A phenylalanine sits amid the strands that form the binding site on the target, a DUF3859 domain-containing protein from Thioalkalivibrio. The binder is an 86-residue minibinder. All structures and binding changes described here are computed, not measured in the laboratory.

Target sequence: MKEIWDGSMDTVYYTSDEATLRAPCKVTIGRDQISVSYDLEGENYQYTGTADAPGHFILALANRPEETGGATLHRFPNSKLLEGYWEEGGVKGFWRIRLHEKVEPLGG

Starting binder sequence: SAETVPLTPEIVIDLFVSAMDHIAPYDEEYREEVTELFSYLLDFFTEEEREEIYERMRERAEEEENPESVLEGIEELRRRYEERFQ

Structure prediction before any mutation:
Amino acid sequence: MKEIWDGSMDTVYYTSDEATLRAPCKVTIGRDQISVSYDLEGENYQYTGTADAPGHFILALANRPEETGGATLHRFPNSKLLEGYWEEGGVKGFWRIRLHEKVEPLGG
Amino acid sequence: SAETVPLTPEIVIDLFVSAMDHIAPYDEEYREEVTELFSYLLDFFTEEEREEIYERMRERAEEEENPESVLEGIEELRRRYEERFQ
Repeated sequence: MKEIWDGSMDTVYYTSDEATLRAPCKVTIGRDQISVSYDLEGENYQYTGTADAPGHFILALANRPEETGGATLHRFPNSKLLEGYWEEGGVKGFWRIRLHEKVEPLGG
Repeated sequence: SAETVPLTPEIVIDLFVSAMDHIAPYDEEYREEVTELFSYLLDFFTEEEREEIYERMRERAEEEENPESVLEGIEELRRRYEERFQ
């Protein structure tokens, strides 16, 4: 049983004087699994992960074999806000994801 | 739609206050990691902008569910930044 959400994400990196705001993303949340998918400059990025405790997810970059990335996201039960930190190539950042609308799963 | 924009005091205030209000009261490691990260973001601001950030965060704290956590986070943030220059 999985929920699919349209969401938006805000990100900052501590080596950058720029932020990315309101980037559209899709978030799939299952019982012990999570996926966050978004496009950046025409490229799709997908972080997938599992819960190591209720509401605490450990994620890794999954669909870019030449890149590495790791992240965390925290969510209180039934909250529409997820927050965490992430790291790519030794650079750390913070991300906040707002869940806006559930999307009806299509038969596949 | 997505925007890549300059890092501003408003962005730092909004994100830090959110983090200190939501998860940080319940997760000390998270609080420490986020505070450290944001202390490096302060490198991109002038002294005047940093003081604006602290003051506006204090004003925002009264509107949050965990104002004491936000206020403590602000002081931790300032302290970590200043220690890097001593």

At the start, the binder's first two helices meet that phenylalanine, target F94, while its N-terminal segment pairs with the backbone of target D17, A19 and L21. Each step makes one or more substitutions in the parent, meaning the best binder so far.

## Step 1: L7A and Y30K

Binder L7 touches target D17 and hydrogen-bonds to its backbone; binder Y30 lies against target H74, E83 and Y85 and hydrogen-bonds to E83. If the binder undergoes L7A and Y30K, the complex is predicted to form far less readily, and the parent stands.

A7 keeps the backbone bond, while K30 touches target T72 and Y85 but loses H74 and E83. Losing the aromatic ring and its hydroxyl may be costly, though the smaller residue at position 7 could also contribute.

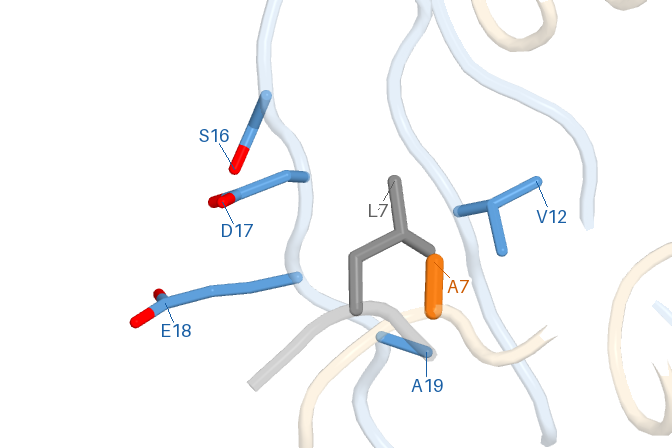
Binder L7A beside target D17, E18 and A19, with the old side chain gray, the new one orange and target residues blue. Throughout, dashed lines are the polar contacts of just the one model drawn; some don't hold up in repeat predictions, and the text doesn't count them.

## Step 2: I11S

Binder I11, in the first helix, rests on target A19 and L21. The I11S variant is predicted to lose affinity and is discarded.

S11 only grazes target L21. A small polar side chain probably cannot cover this nonpolar patch as isoleucine does.

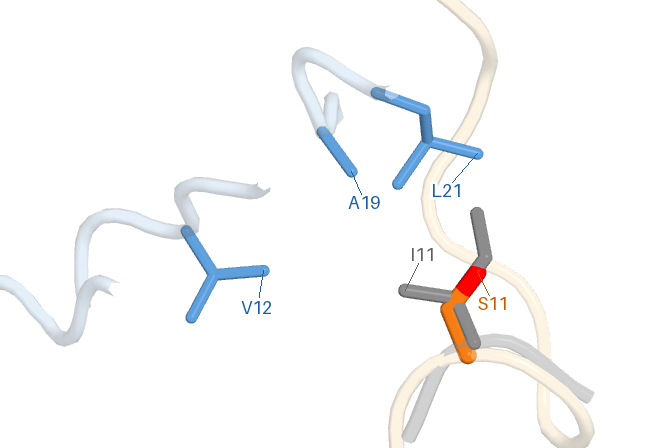
Binder I11S with target V12, A19 and L21.

## Step 3: A19T and F38K

Binder A19 and F38 contact target F94 from different helices. With A19T and F38K, the modelled association seems to deteriorate, so neither is kept.

Both new residues engage target E83, T19 by a hydrogen bond and K38 by a salt bridge, while binder S18 loses its bond to E83. K38 still touches target F94, but T19 does not. The polar contacts may be poor compensation for a less hydrophobic setting around that ring.

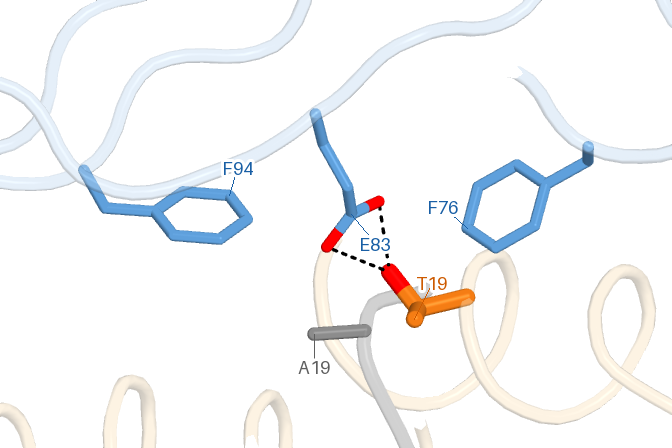
Binder A19T with target F76, E83 and F94.

## Step 4: L15E

Binder L15, in the first helix, nestles against target V12, F94 and R96. L15E seems to hurt predicted binding severely, and the parent is retained.

E15 forms a salt bridge with target R96, but loses V12 and lies close to the negatively charged D10. Charge repulsion and the cost of shielding a carboxylate from water probably outweigh the new ion pair.

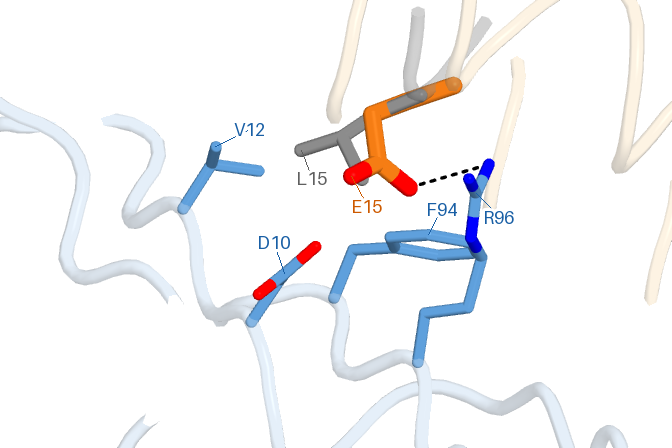
Binder L15E with target D10, V12, F94 and R96.

## Step 5: A2G and V34I

Binder A2, near the N-terminus, touches target A23, and binder V34, in the second helix, touches target F94. If the binder takes A2G and V34I, the complex is expected to form more readily. This variant becomes the parent.

G2 only skims target L21 through P24, and I34 stays against target F94. Isoleucine's extra carbon may fill the space beside the ring better, but neither substitution is tested alone.

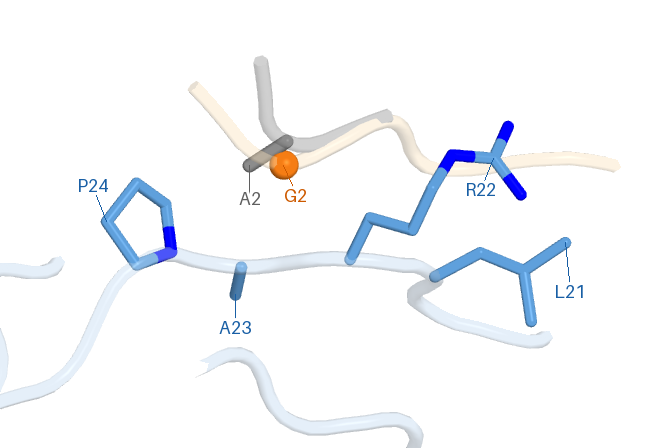
Binder A2G with target L21, R22, A23 and P24.

## Step 6: S18Q

Binder S18, in the first helix, hydrogen-bonds to target E83. The S18Q variant is predicted to keep roughly the parent's affinity and is not adopted.

The longer Q18 reaches target L81 and R96 and hydrogen-bonds to R96, while binder H22 picks up a bond to target E83. One polar arrangement appears to replace another of similar value.

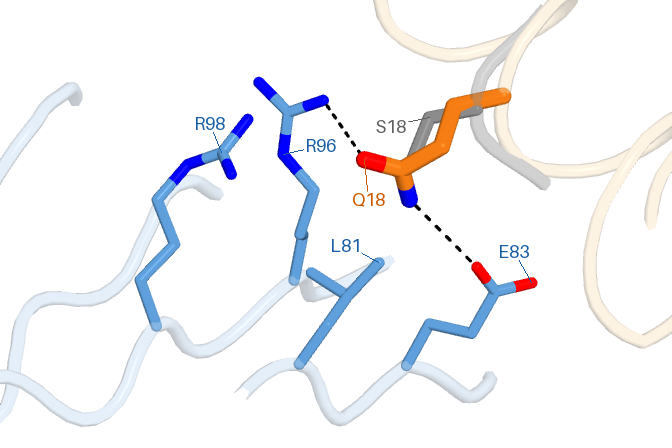
Binder S18Q with target L81, E83, R96 and R98.

## Step 7: L15A and H22V

Binder L15 spans target V12, F94 and R96, and H22, in the loop after the binder's first helix, touches target L81. With L15A and H22V, the computed association seems to deteriorate sharply, and both are dropped.

A15 reaches only target F94, V22 shifts to target F76, and binder A19 loses contact with F94. A gap left by the leucine is a plausible cause, although H22V may share the responsibility.

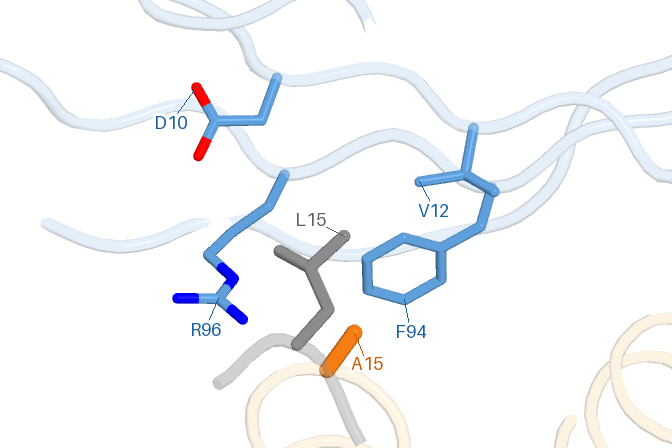
Binder L15A with target D10, V12, F94 and R96.

## Step 8: Y26M

In the parent, loop residue Y26 only brushes target F76. Y26M seems not to matter for predicted binding, and tyrosine stays.

M26 finds no lasting partner on the target. The ring probably contributes too little in this parent to be missed.

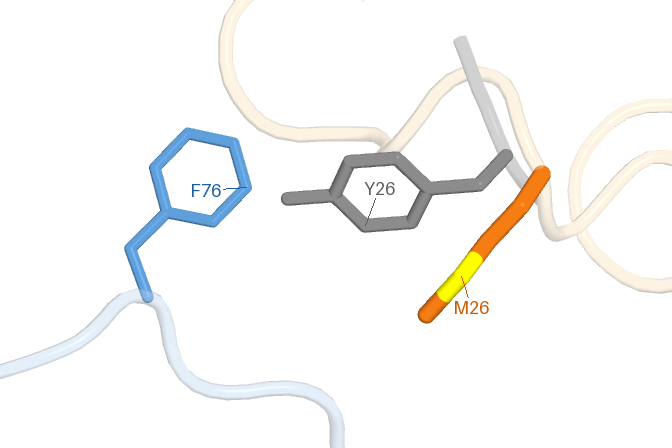
Binder Y26M with target F76.

## Step 9: L7V

Binder L7, just beyond the paired strand, leans on target D17 and bonds to its backbone. If the binder undergoes L7V, the complex is predicted to form less readily, so leucine is retained.

V7 preserves both interactions and also touches target E18 and A19. These contacts do not explain the decline; a β-branched residue may suit this loop less well.

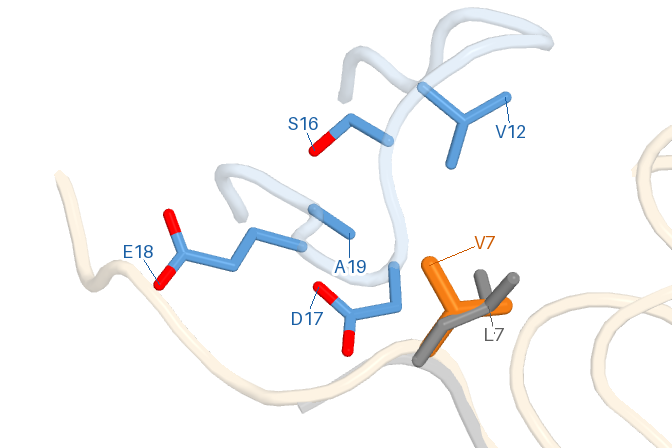
Binder L7V with target D17, E18 and A19.

## Step 10: L37I

Binder L37, in the second helix, lies across target Y14, K92, G93 and F94. The L37I variant is predicted to gain affinity and becomes the parent.

I37 keeps only target K92 and G93, while binder E33 gains a salt bridge with K92. The altered branching may let the helix settle in a way that favors this ion pair.

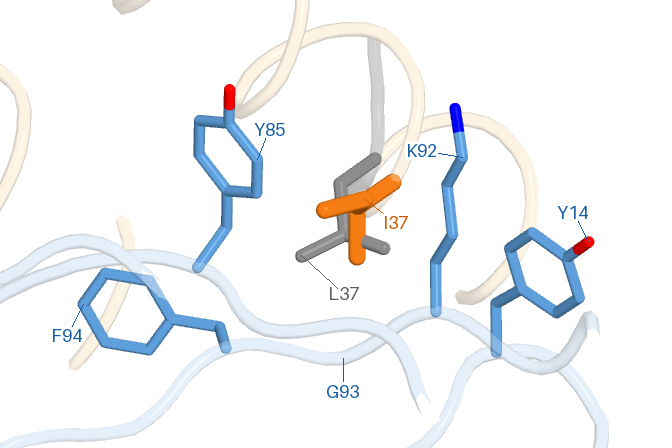
Binder L37I with target Y14, K92, G93 and F94.

## Step 11: L15V

Binder L15 still contacts target V12, F94 and R96. With L15V, the modelled association seems to deteriorate greatly, and the parent is unchanged.

V15 touches only target F94, and binder A19 and F38 both lose contact with that ring. Hydrophobicity alone appears insufficient: taken with the glutamate and alanine variants, this suggests that the position needs leucine's reach as well as its nonpolar character.

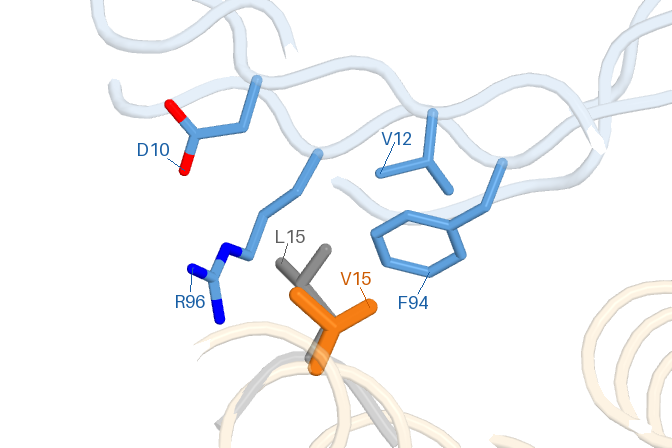
Binder L15V with target D10, V12, F94 and R96.

## Step 12: E3R and S18I

Binder E3 pairs with the backbone of target L21 and forms a salt bridge with target R22; binder S18 hydrogen-bonds to target E83. Together, E3R and S18I seem to hurt predicted binding and are set aside.

R3 keeps the backbone pairing but loses the salt bridge. I18, whose side chain cannot hydrogen-bond, makes only glancing contact with target L81, E83 and R96. Either lost polar interaction could account for the decline.

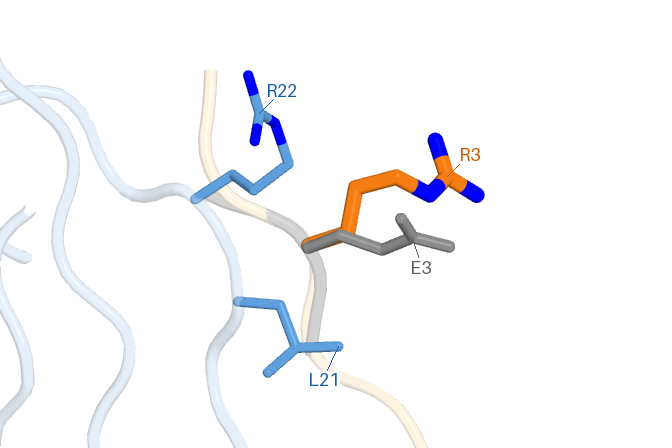
Binder E3R with target L21 and R22.

## Step 13: F45Q

Binder F45 follows the second helix and has no persistent contact with the target. If the binder takes F45Q, the complex is expected to form about as readily, and the parent stands.

Q45 also stays clear of the target, which probably explains the tolerance.

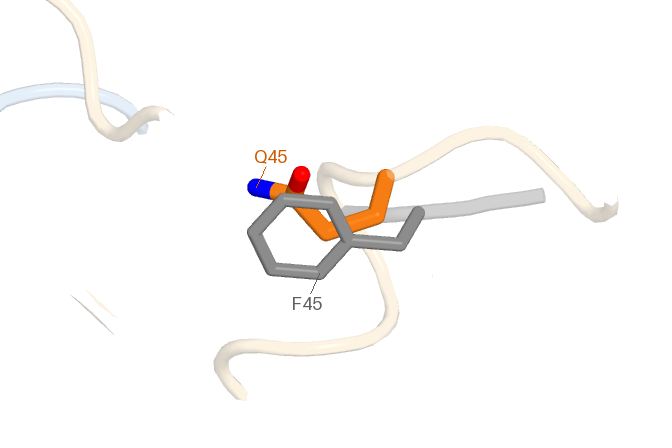
Binder F45Q, with no target residue near enough to draw.

## Step 14: T4R and L41N

Binder T4, in the strand, touches target E18, and binder L41, in the second helix, covers target V12 and Y14. The variant with T4R and L41N is predicted to keep about the parent's affinity and is not carried forward.

R4 forms a salt bridge with target E18, and N41 exchanges leucine's contacts for a hydrogen bond to the backbone of target Y13. From this step alone, the substitutions could be individually neutral or could offset each other.

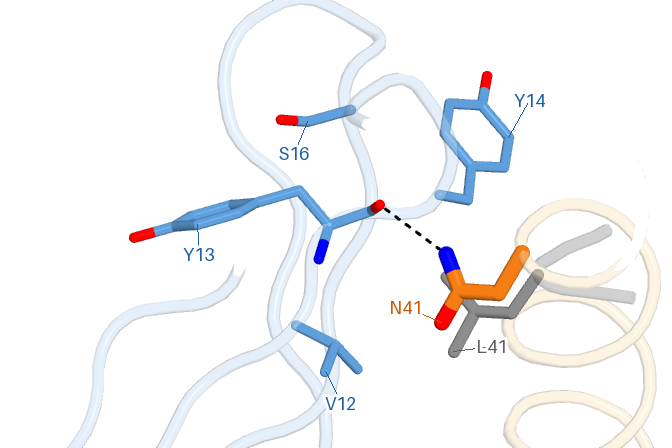
Binder L41N with target V12, Y13, Y14 and S16.

## Step 15: T4R

Binder T4, which lies against target E18, is now replaced alone. With T4R, the computed association seems to hold, and the parent keeps threonine.

The salt bridge with target E18 forms again, perhaps adding little because water competes for both charges. This suggests that L41N is also close to neutral in the preceding step.

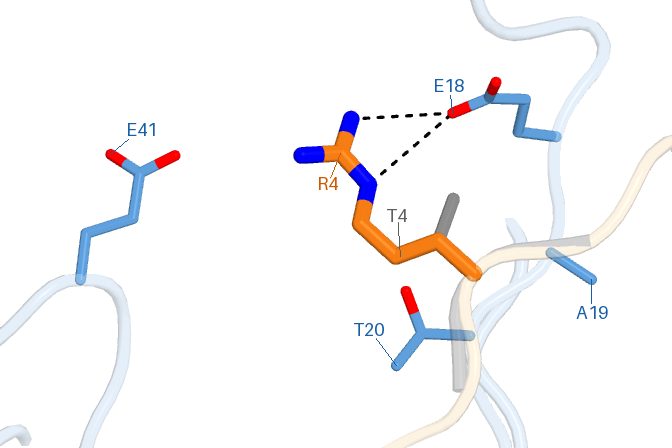
Binder T4R with target E18, A19, T20 and E41.

## Step 16: E33Q and L41N

Binder E33 touches target Y85 and forms a salt bridge with target K92, while binder L41 rests on target V12 and Y14. Together, E33Q and L41N seem to make little difference to predicted binding, and neither is adopted.

Q33 keeps target Y85 and hydrogen-bonds to K92, and binder E36 takes over the salt bridge. N41 again bonds to the backbone of target Y13, while binder F38 reaches target V12. Neighboring residues appear to make up for what is lost.

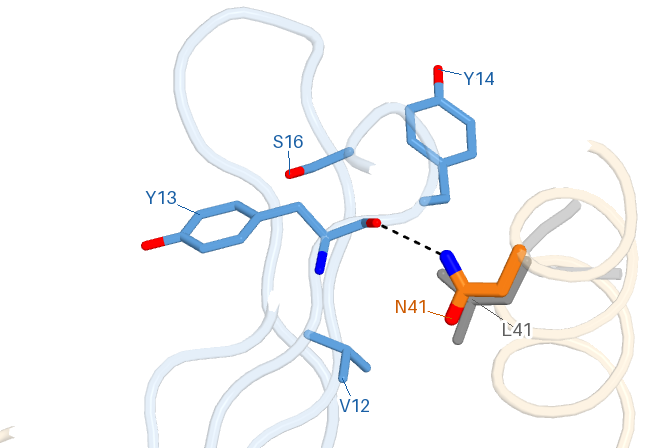
Binder L41N beside target V12, Y13 and Y14.

## Step 17: A24P and Y40H

Binder A24, in the loop between the first two helices, has no regular target partner, and binder Y40 lies against target Y14. If the binder undergoes A24P and Y40H, the complex is predicted to form more readily. This variant becomes the parent.

P24 meets target H56 and H74, and H40 keeps target Y14. Nearby, binder P25 takes over target F76 as binder Y26 moves to target A53 and P54, while binder Y30 loses target H74 and G84. Proline may hold the loop in a better-fitting shape, although a contribution from Y40H cannot be excluded.

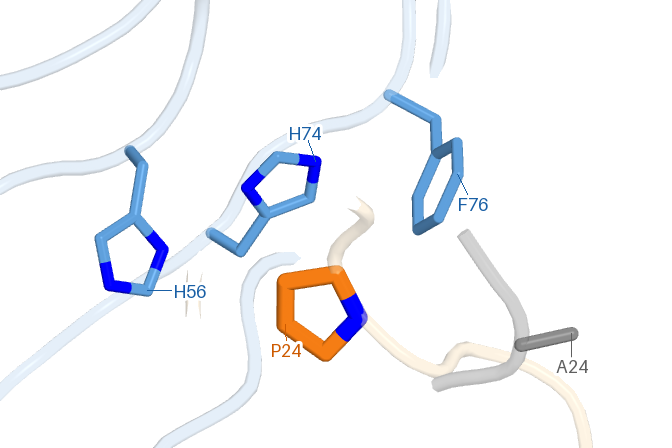
Binder A24P with target H56, H74 and F76, the old binder overlaid on the new pose.

## The final design

The best design carries A2G, A24P, V34I, L37I and Y40H. It is predicted to bind far better than the starting binder, and its interface is modelled with confidence.

Final binder sequence: SGETVPLTPEIVIDLFVSAMDHIPPYDEEYREEITEIFSHLLDFFTEEEREEIYERMRERAEEEENPESVLEGIEELRRRYEERFQ

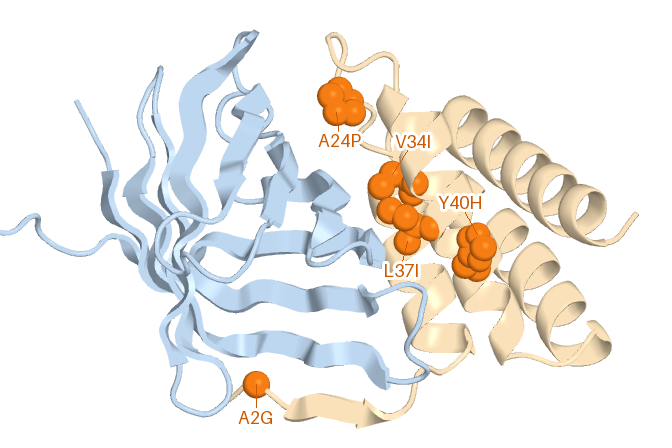
The whole final complex, with the target pale blue, the binder pale orange and side chains that differ from the start as orange spheres.

## What the predictions favor

The predictions favor hydrophobic cover around target F94, supplied by binder L15, A19, I34 and F38. Leucine at position 15 is the clearest preference, since every variant that shortens or charges it fares far worse. Binder position 37 does better with isoleucine than leucine against target K92 and G93.

Along target D17 to L21, the favored binder pairs its backbone through E3, V5 and L7, keeps leucine at position 7, and covers target A19 and L21 with the nonpolar I11. Near target H56, H74 and F76, it presents a loop containing P24 and P25, although the benefits of P24 and I34 are each seen only alongside another substitution.

Binder position 18 accepts serine or glutamine, both hydrogen-bonding side chains, and positions 4, 33, 41 and 45 tolerate the polar replacements tried. The changes to avoid are smaller side chains at binder positions 7, 11 and 15, and a negative charge near target D10. Paired substitutions also argue, less directly, against replacing binder Y30 with lysine, making positions 19 and 38 polar, or reversing the charge of E3 while making position 18 nonpolar.